# Substitutions in a helical minibinder against a DUF305 protein

The target is a bacterial DUF305 domain-containing protein, and the sequence shown may be just one domain of it.

Target sequence: MRTSSLLVTLALGITILRTASPSNPEPTPDIALDQAMAAMHSAMAKIRCSGNPDADFARMMIPYHQGAIDMAKVELHFGKDLRLRRLAQEIIVTQQSEIQVMRAALEAYDLSSADPKRNNWCTP

The binder is an 85-residue minibinder that meets the target with two helices.

Starting binder sequence: SLEEEREFLIGLIEGLQRKIQRARDNVQRAAQELAEAEGEGASPSKIRRARAFLRAYRNMLRNYQQKLQQHQEELAEVEAEMAAA

Computed backbone of the complex, before any changes:
Amino acid sequence: MRTSSLLVTLALGITILRTASPSNPEPTPDIALDQAMAAMHSAMAKIRCSGNPDADFARMMIPYHQGAIDMAKVELHFGKDLRLRRLAQEIIVTQQSEIQVMRAALEAYDLSSADPKRNNWCTP
Amino acid sequence: SLEEEREFLIGLIEGLQRKIQRARDNVQRAAQELAEAEGEGASPSKIRRARAFLRAYRNMLRNYQQKLQQHQEELAEVEAEMAAA
């Protein structure tokens, strides 16, 4: 007389614990482009017209250029057309360089003269 | 196709060569403006801004020339592949 069968039926569903759950799926290319566009427009909407057209040009064109750079990065992340990928790399380099020029130009202007009541971008 | 890639790269090279010429002209202009500001004893802030312009255009020219070299190397690779086909 010796039969002690401890049937411990552990239905272990093997849960592969990953340290990084996919809780935030990578955006699709169209969503990534929309996010770049939205960020660009948000940055541009914060800019108040100073009345100096050179300063206003540079201040608006900087976030516009950054938006184009961000879209070119989407092409580099998702795109497979080698021609467009090469163009995107050139866009990044050229527009980053133009941003540097525009920032240098802005050092010449007194941005404290911006009218805080002006909420529209330099339209009459 | 390799011929389509070749034609596309040639277009990129030609466009970038025009941008390089404009950048060279702007470096020359910025260098002259800095020299004039220094020669007339302009304010430190005016001289600092003129130096910032010159530096930015020199960086642009260097960056464009490096990208042009990369495109020319890519074109040479494509043309070598076409010749071997």

The site is a helical stretch of the target running from Leu82 to Ala108. One end carries Arg83, Arg86 and Glu90 alongside Leu82 and Leu87. The middle mixes Val93 and Val101 with Thr94, Ser97 and Glu98, and the far end has several alanines around Glu107. Every structure and change in binding described here is computed, not measured.

Each design is made from the running best, initially the starting binder, and compared with it. Substitutions always refer to the binder.

## L12K

Leu12, on the binder's first helix, rests against the target's Arg86. Here's what L12K does to this binder: it lowers predicted affinity. The variant cannot be placed reliably on the target. Arginine has a greasy stem beneath its charged tip, and leucine probably suits that stem better than a charged side chain does. The leucine stays.

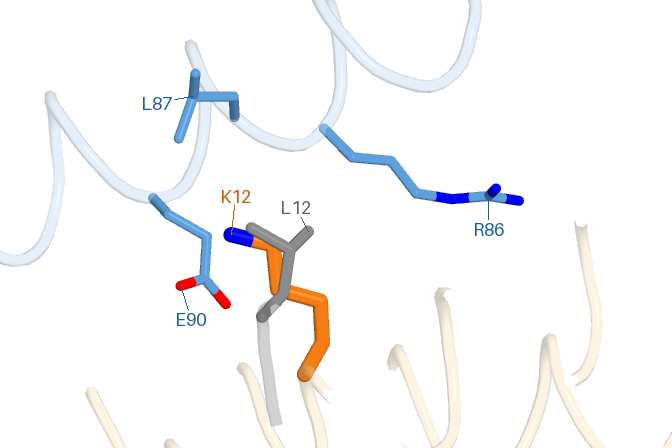
L12K is shown near Arg86, Leu87 and Glu90, with the old side chain in gray, the new one in orange and the target's residues in blue. Throughout, dashed lines are the polar contacts of just the one model drawn; the text goes by what most predictions agree on, which may be fewer bonds.

## A52K

Ala52, on the binder's second helix, only grazes the target's Ala104 and Glu107. Benchmarked against the running best, the A52K variant ranks higher for predicted binding. The lysine forms a salt bridge with Glu107, which likely explains the gain, since alanine has neither the reach nor the charge to do so. A52K is carried forward.

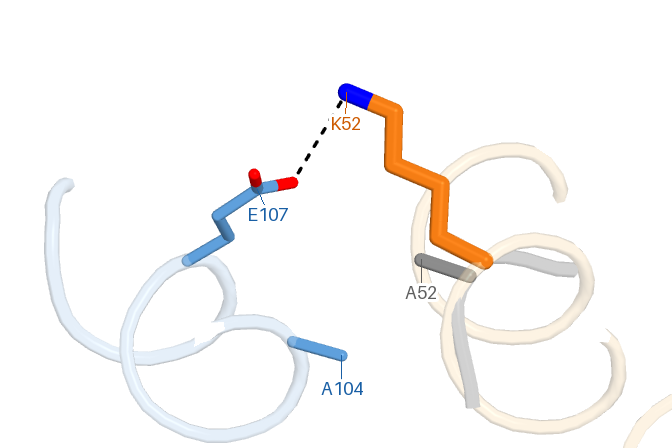
A52K is shown with the target's Ala104 and Glu107.

## K19R

The binder's Lys19, on the first helix, forms a salt bridge with the target's Glu90. If K19R is applied, binding is expected to drop sharply. No dependable bound arrangement emerges. Because the positive charge is preserved, the trouble may lie in fitting arginine's broader, flat tip where lysine's small one sits. Lys19 is retained.

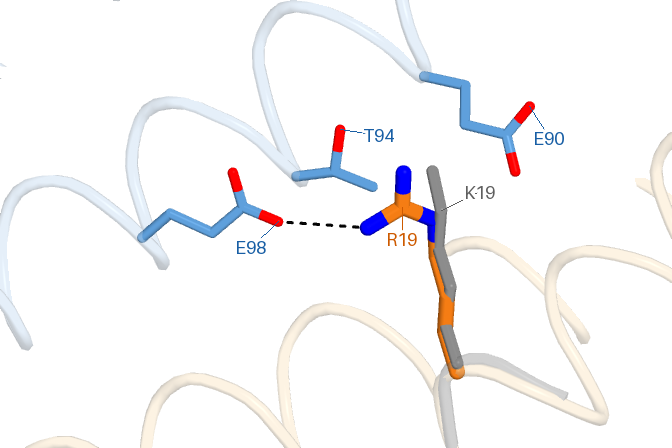
K19R is shown with the target's Glu90, Thr94 and Glu98.

## H71F

His71, on the binder's second helix, hydrogen-bonds to the target's Glu90. Relative to the running best, H71F gives a roughly equivalent binder in the prediction.

The phenylalanine lies against the target's Arg86 and Glu90. Nearby, the binder's Tyr64 gains contact with Val93, and its Lys67 trades packing against Glu90 for a hydrogen bond to the target's Gln89. These gains and losses plausibly cancel. The running best keeps its histidine.

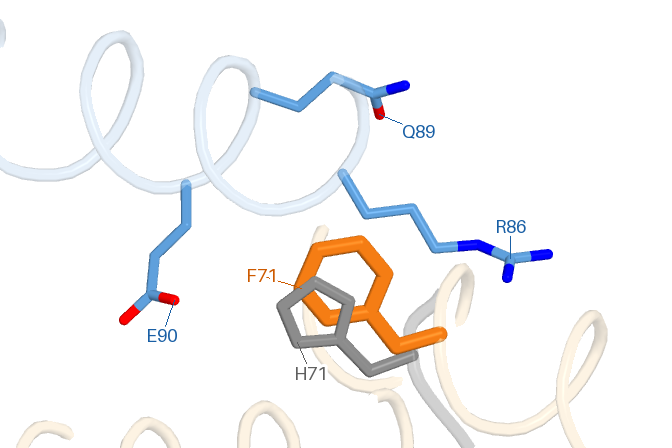
H71F is shown with the target's Arg86, Gln89 and Glu90.

## L9F/R49L/E74K

On the binder's first helix, Leu9 touches the target's Arg86. On the second, Arg49 leans on the target's Ala108, while Glu74 lies along Arg86 and forms a salt bridge with it. Here's what L9F/R49L/E74K does: it greatly lowers predicted affinity.

The model finds no convincing placement. Lys74 could repel Arg86, Phe9 could crowd it, and Leu49 is shorter than the arginine it replaces, but their effects cannot be separated. None is kept.

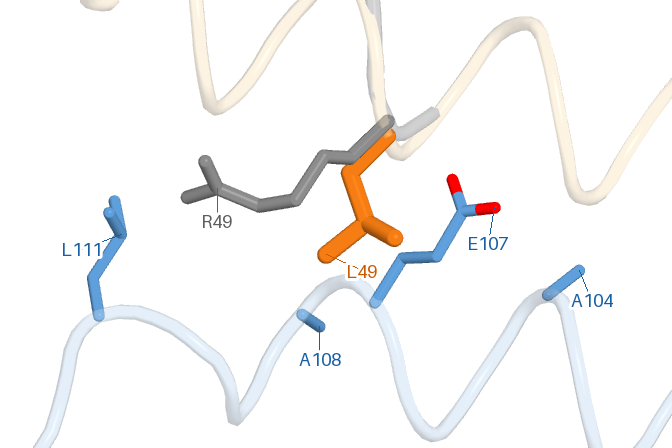
R49L is shown with the target's Ala104, Glu107, Ala108 and Leu111, with the variant laid onto the earlier design's pose.

## R24E

Arg24, on the binder's first helix, makes no lasting contact with the target. Benchmarked against the running best, the R24E variant ranks lower for predicted binding. The glutamate has no steady partner on the target either, so the contacts do not explain the result. Arg24 stays.

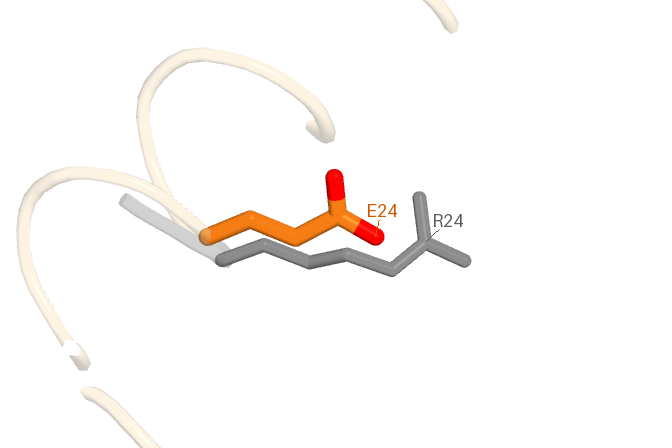
R24E is shown alone, with no target residue close enough to be drawn.

## F8Y/L9Q/L16I

All three positions are on the binder's first helix. Phe8 sits against the target's Arg83 and Leu87, Leu9 meets Arg86, and Leu16 brushes Glu90 and Thr94. If F8Y/L9Q/L16I is applied, predicted binding falls steeply.

How the variant would dock is uncertain. Tyrosine and glutamine add polar groups to a nonpolar face, and isoleucine branches close to the backbone, which suits a helix less well than leucine. Any of these might contribute, and the set is dropped.

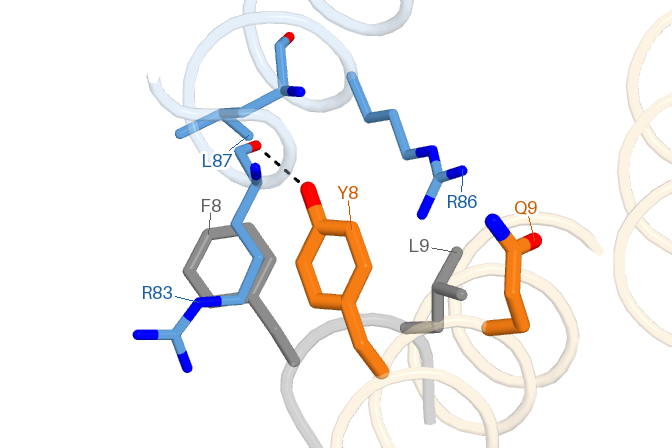
F8Y and L9Q are shown with the target's Arg83, Arg86 and Leu87.

## E5Q/K67L/E74N

Glu5 on the binder's first helix and Glu74 on its second both form salt bridges with the target's Arg86. The binder's Lys67 lies across Glu90 and Val93. Relative to the running best, E5Q/K67L/E74N is predicted to make a better binder.

Gln5 hydrogen-bonds to Arg86 and rests on the target's Leu82. Leu67 keeps the lysine's partners, and Asn74 only skims Arg86. Leucine may suit Val93 better, and neutral side chains may cost less to draw out of water, though no single substitution can be credited. The set gains even while giving up the salt bridges to Arg86, and all three are carried forward.

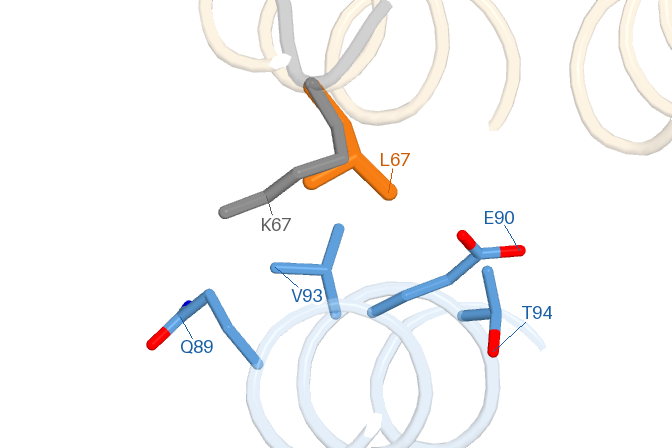
K67L is shown with the target's Gln89, Glu90, Val93 and Thr94.

## Y64L

Tyr64, on the binder's second helix, presses against the target's Thr94. Here's what Y64L does: it cuts predicted affinity heavily. The leucine hardly reaches Thr94. This suggests that being nonpolar is not enough here, and that the size and flat shape of the ring matter. Tyr64 stays.

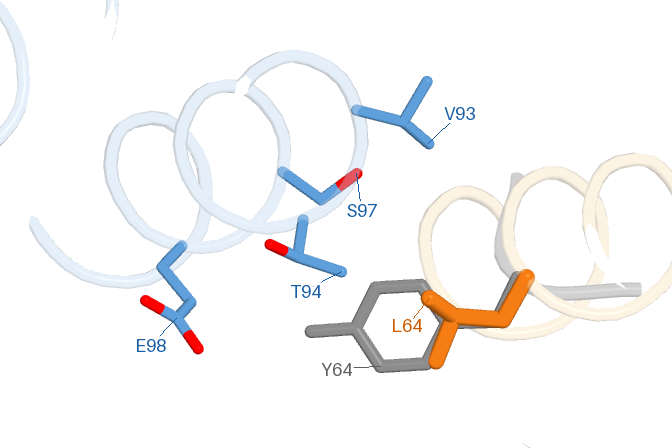
Y64L is shown with the target's Val93, Thr94, Ser97 and Glu98.

## Y64K

This design puts lysine in place of the same tyrosine, the binder's contact with the target's Thr94. Benchmarked against the running best, the Y64K variant ranks far lower for predicted binding. Its position on the target is unresolved. Lysine is long but thin and flexible, so like leucine it probably cannot replace the ring's broad surface. It is not adopted.

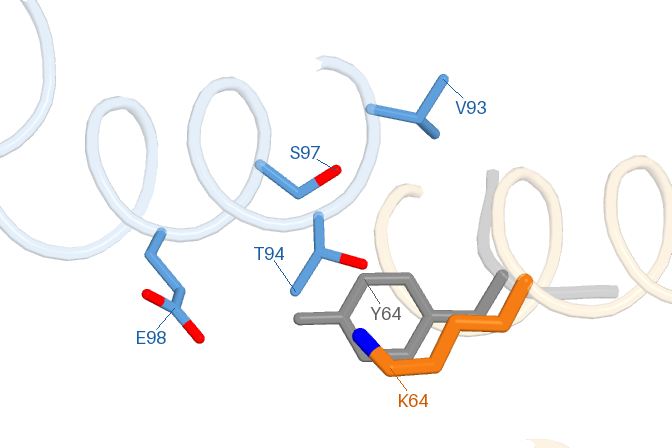
Y64K is shown with the target's Val93, Thr94, Ser97 and Glu98.

## E4D/F8S/Y64T

The binder's Glu4, early in the first helix, lightly touches the target's Arg83. Phe8 covers Arg83 and Leu87, and Tyr64 meets Thr94. If E4D/F8S/Y64T is applied, binding is expected to fall a long way.

No trustworthy complex is obtained. Two aromatic rings give way to small polar groups, probably leaving gaps under both helices. That fits the other results at position 64, although this design isolates nothing. The running best is unchanged.

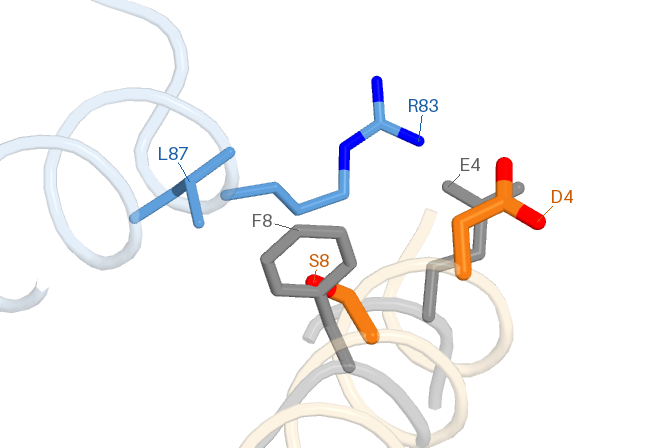
F8S and E4D are shown with the target's Arg83 and Leu87.

## F8K

Here the binder's Phe8, which lies on the target's Arg83 and Leu87, changes alone. Relative to the running best, F8K makes a much poorer binder in the prediction. The model cannot settle on a placement. Losing the nonpolar ring over Leu87 is a likely cause, and a positive charge beside Arg83 may add to it. Phe8 is retained.

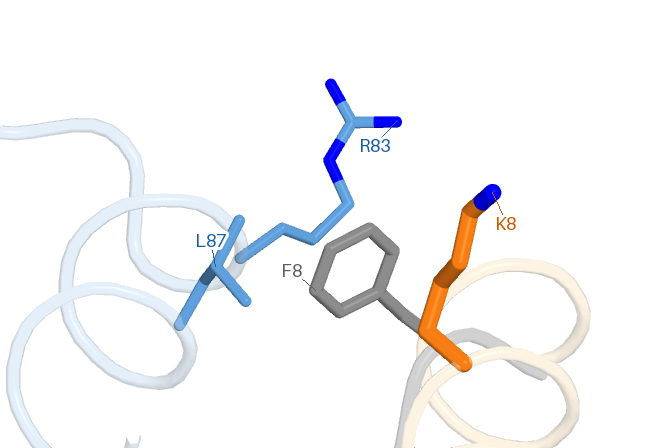
F8K is shown with the target's Arg83 and Leu87.

## M60Q

Met60, on the binder's second helix, spans the target's Ser97 and Glu98. Here's what M60Q does: it lowers predicted affinity by a wide margin.

The glutamine touches Ser97 but no longer Glu98, and the binder's His71 loses its hydrogen bond to Glu90. Glutamine is similar in length, so its polar amide is the likely problem. The more distant loss hints that the helix also sits differently. Met60 stays.

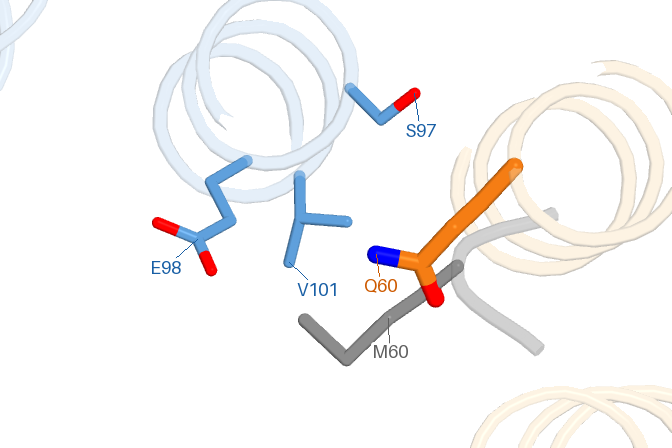
M60Q is shown with the target's Ser97, Glu98 and Val101.

## L12E

The binder's Leu12, against the target's Arg86, now becomes glutamate. Benchmarked against the running best, the L12E variant ranks far lower for predicted binding. There is no reliable docked structure, even though glutamate could in principle pair with arginine. With either charge disfavored, this position appears to need nonpolar contact, and leucine remains.

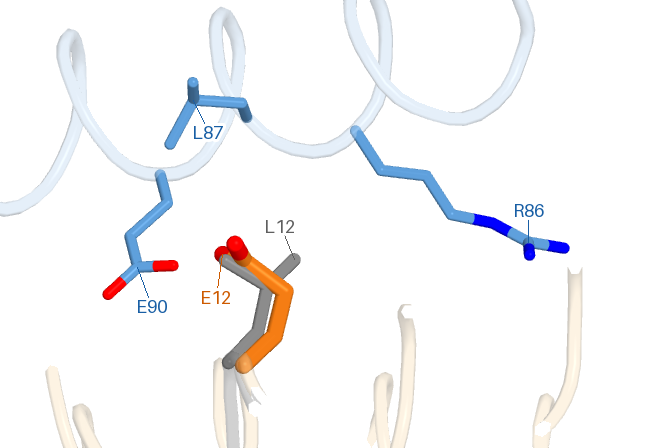
L12E is shown with the target's Arg86, Leu87 and Glu90.

## Q5N/R49Q/A56G

The binder's Gln5 touches the target's Leu82 and hydrogen-bonds to Arg86. On the second helix, Arg49 meets the target's Ala108, and Ala56 meets Val101. If Q5N/R49Q/A56G is applied, predicted binding goes down sharply.

The variant's placement is doubtful. Every substitution shortens a contacting side chain, and glycine also tends to loosen helices, but which matters most is unknown. None is carried forward.

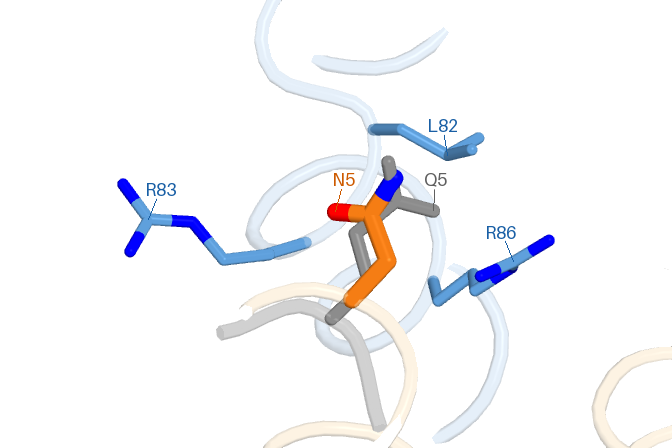
Q5N is shown with the target's Leu82, Arg83 and Arg86.

## F53L

Phe53, on the binder's second helix, lies against the target's Ala104 and Ala105. Relative to the running best, F53L is predicted to make a much better binder.

The leucine only brushes the target's Val101, Ala104 and Ala105, while the binder's Arg49 gains contact with Glu107. Leucine's own contacts hardly explain so large a gain. Perhaps the ring holds the helix slightly off this surface, and a smaller side chain lets its neighbors settle. F53L is kept.

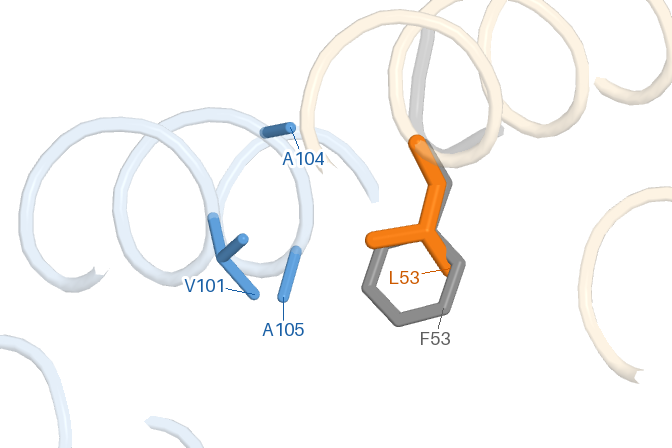
F53L is shown with the target's Val101, Ala104 and Ala105.

## The resulting complex

The overall best design is E5Q/A52K/F53L/K67L/E74N. Its predicted binding is far better than the starting binder's, and its interface is modelled with confidence.

Final binder sequence: SLEEQREFLIGLIEGLQRKIQRARDNVQRAAQELAEAEGEGASPSKIRRARKLLRAYRNMLRNYQQLLQQHQENLAEVEAEMAAA

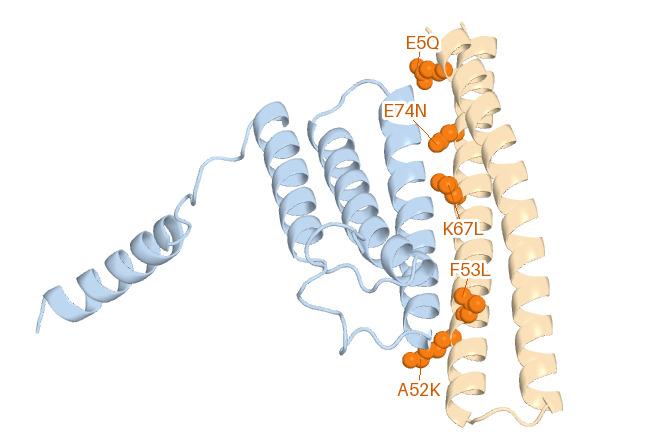
The whole final complex is shown with the target in pale blue, the binder in pale orange and the side chains that differ from the start as orange spheres.

## What this target wants from a binder

On the binder's first helix, the predictions favor nonpolar side chains, with Phe8 and Leu12 covering the target's Arg83, Arg86 and Leu87. Leu9 adjoins them but is never varied alone. At position 19, lysine is preferred to arginine for pairing with the target's Glu90.

On the second helix, they favor Tyr64's ring against the target's Thr94 and Met60 across Ser97, Glu98 and Val101. The binder's Ala56, Tyr57 and Asn63 fill out this central patch, without being tested individually. At the far end, Lys52 supplies a positive charge for the target's Glu107, and position 53 does better with leucine than phenylalanine. Gln5, Leu67 and Asn74 are favored as a set, while position 71 accepts histidine or phenylalanine.

The predictions argue against lysine at binder position 8, either charge at 12, glutamine at 60, losing the ring at 64, and reversing the charge at 24 despite its lack of steady contact. They reward a charge within reach of the target's Glu107, but not one that displaces the nonpolar contacts along the site.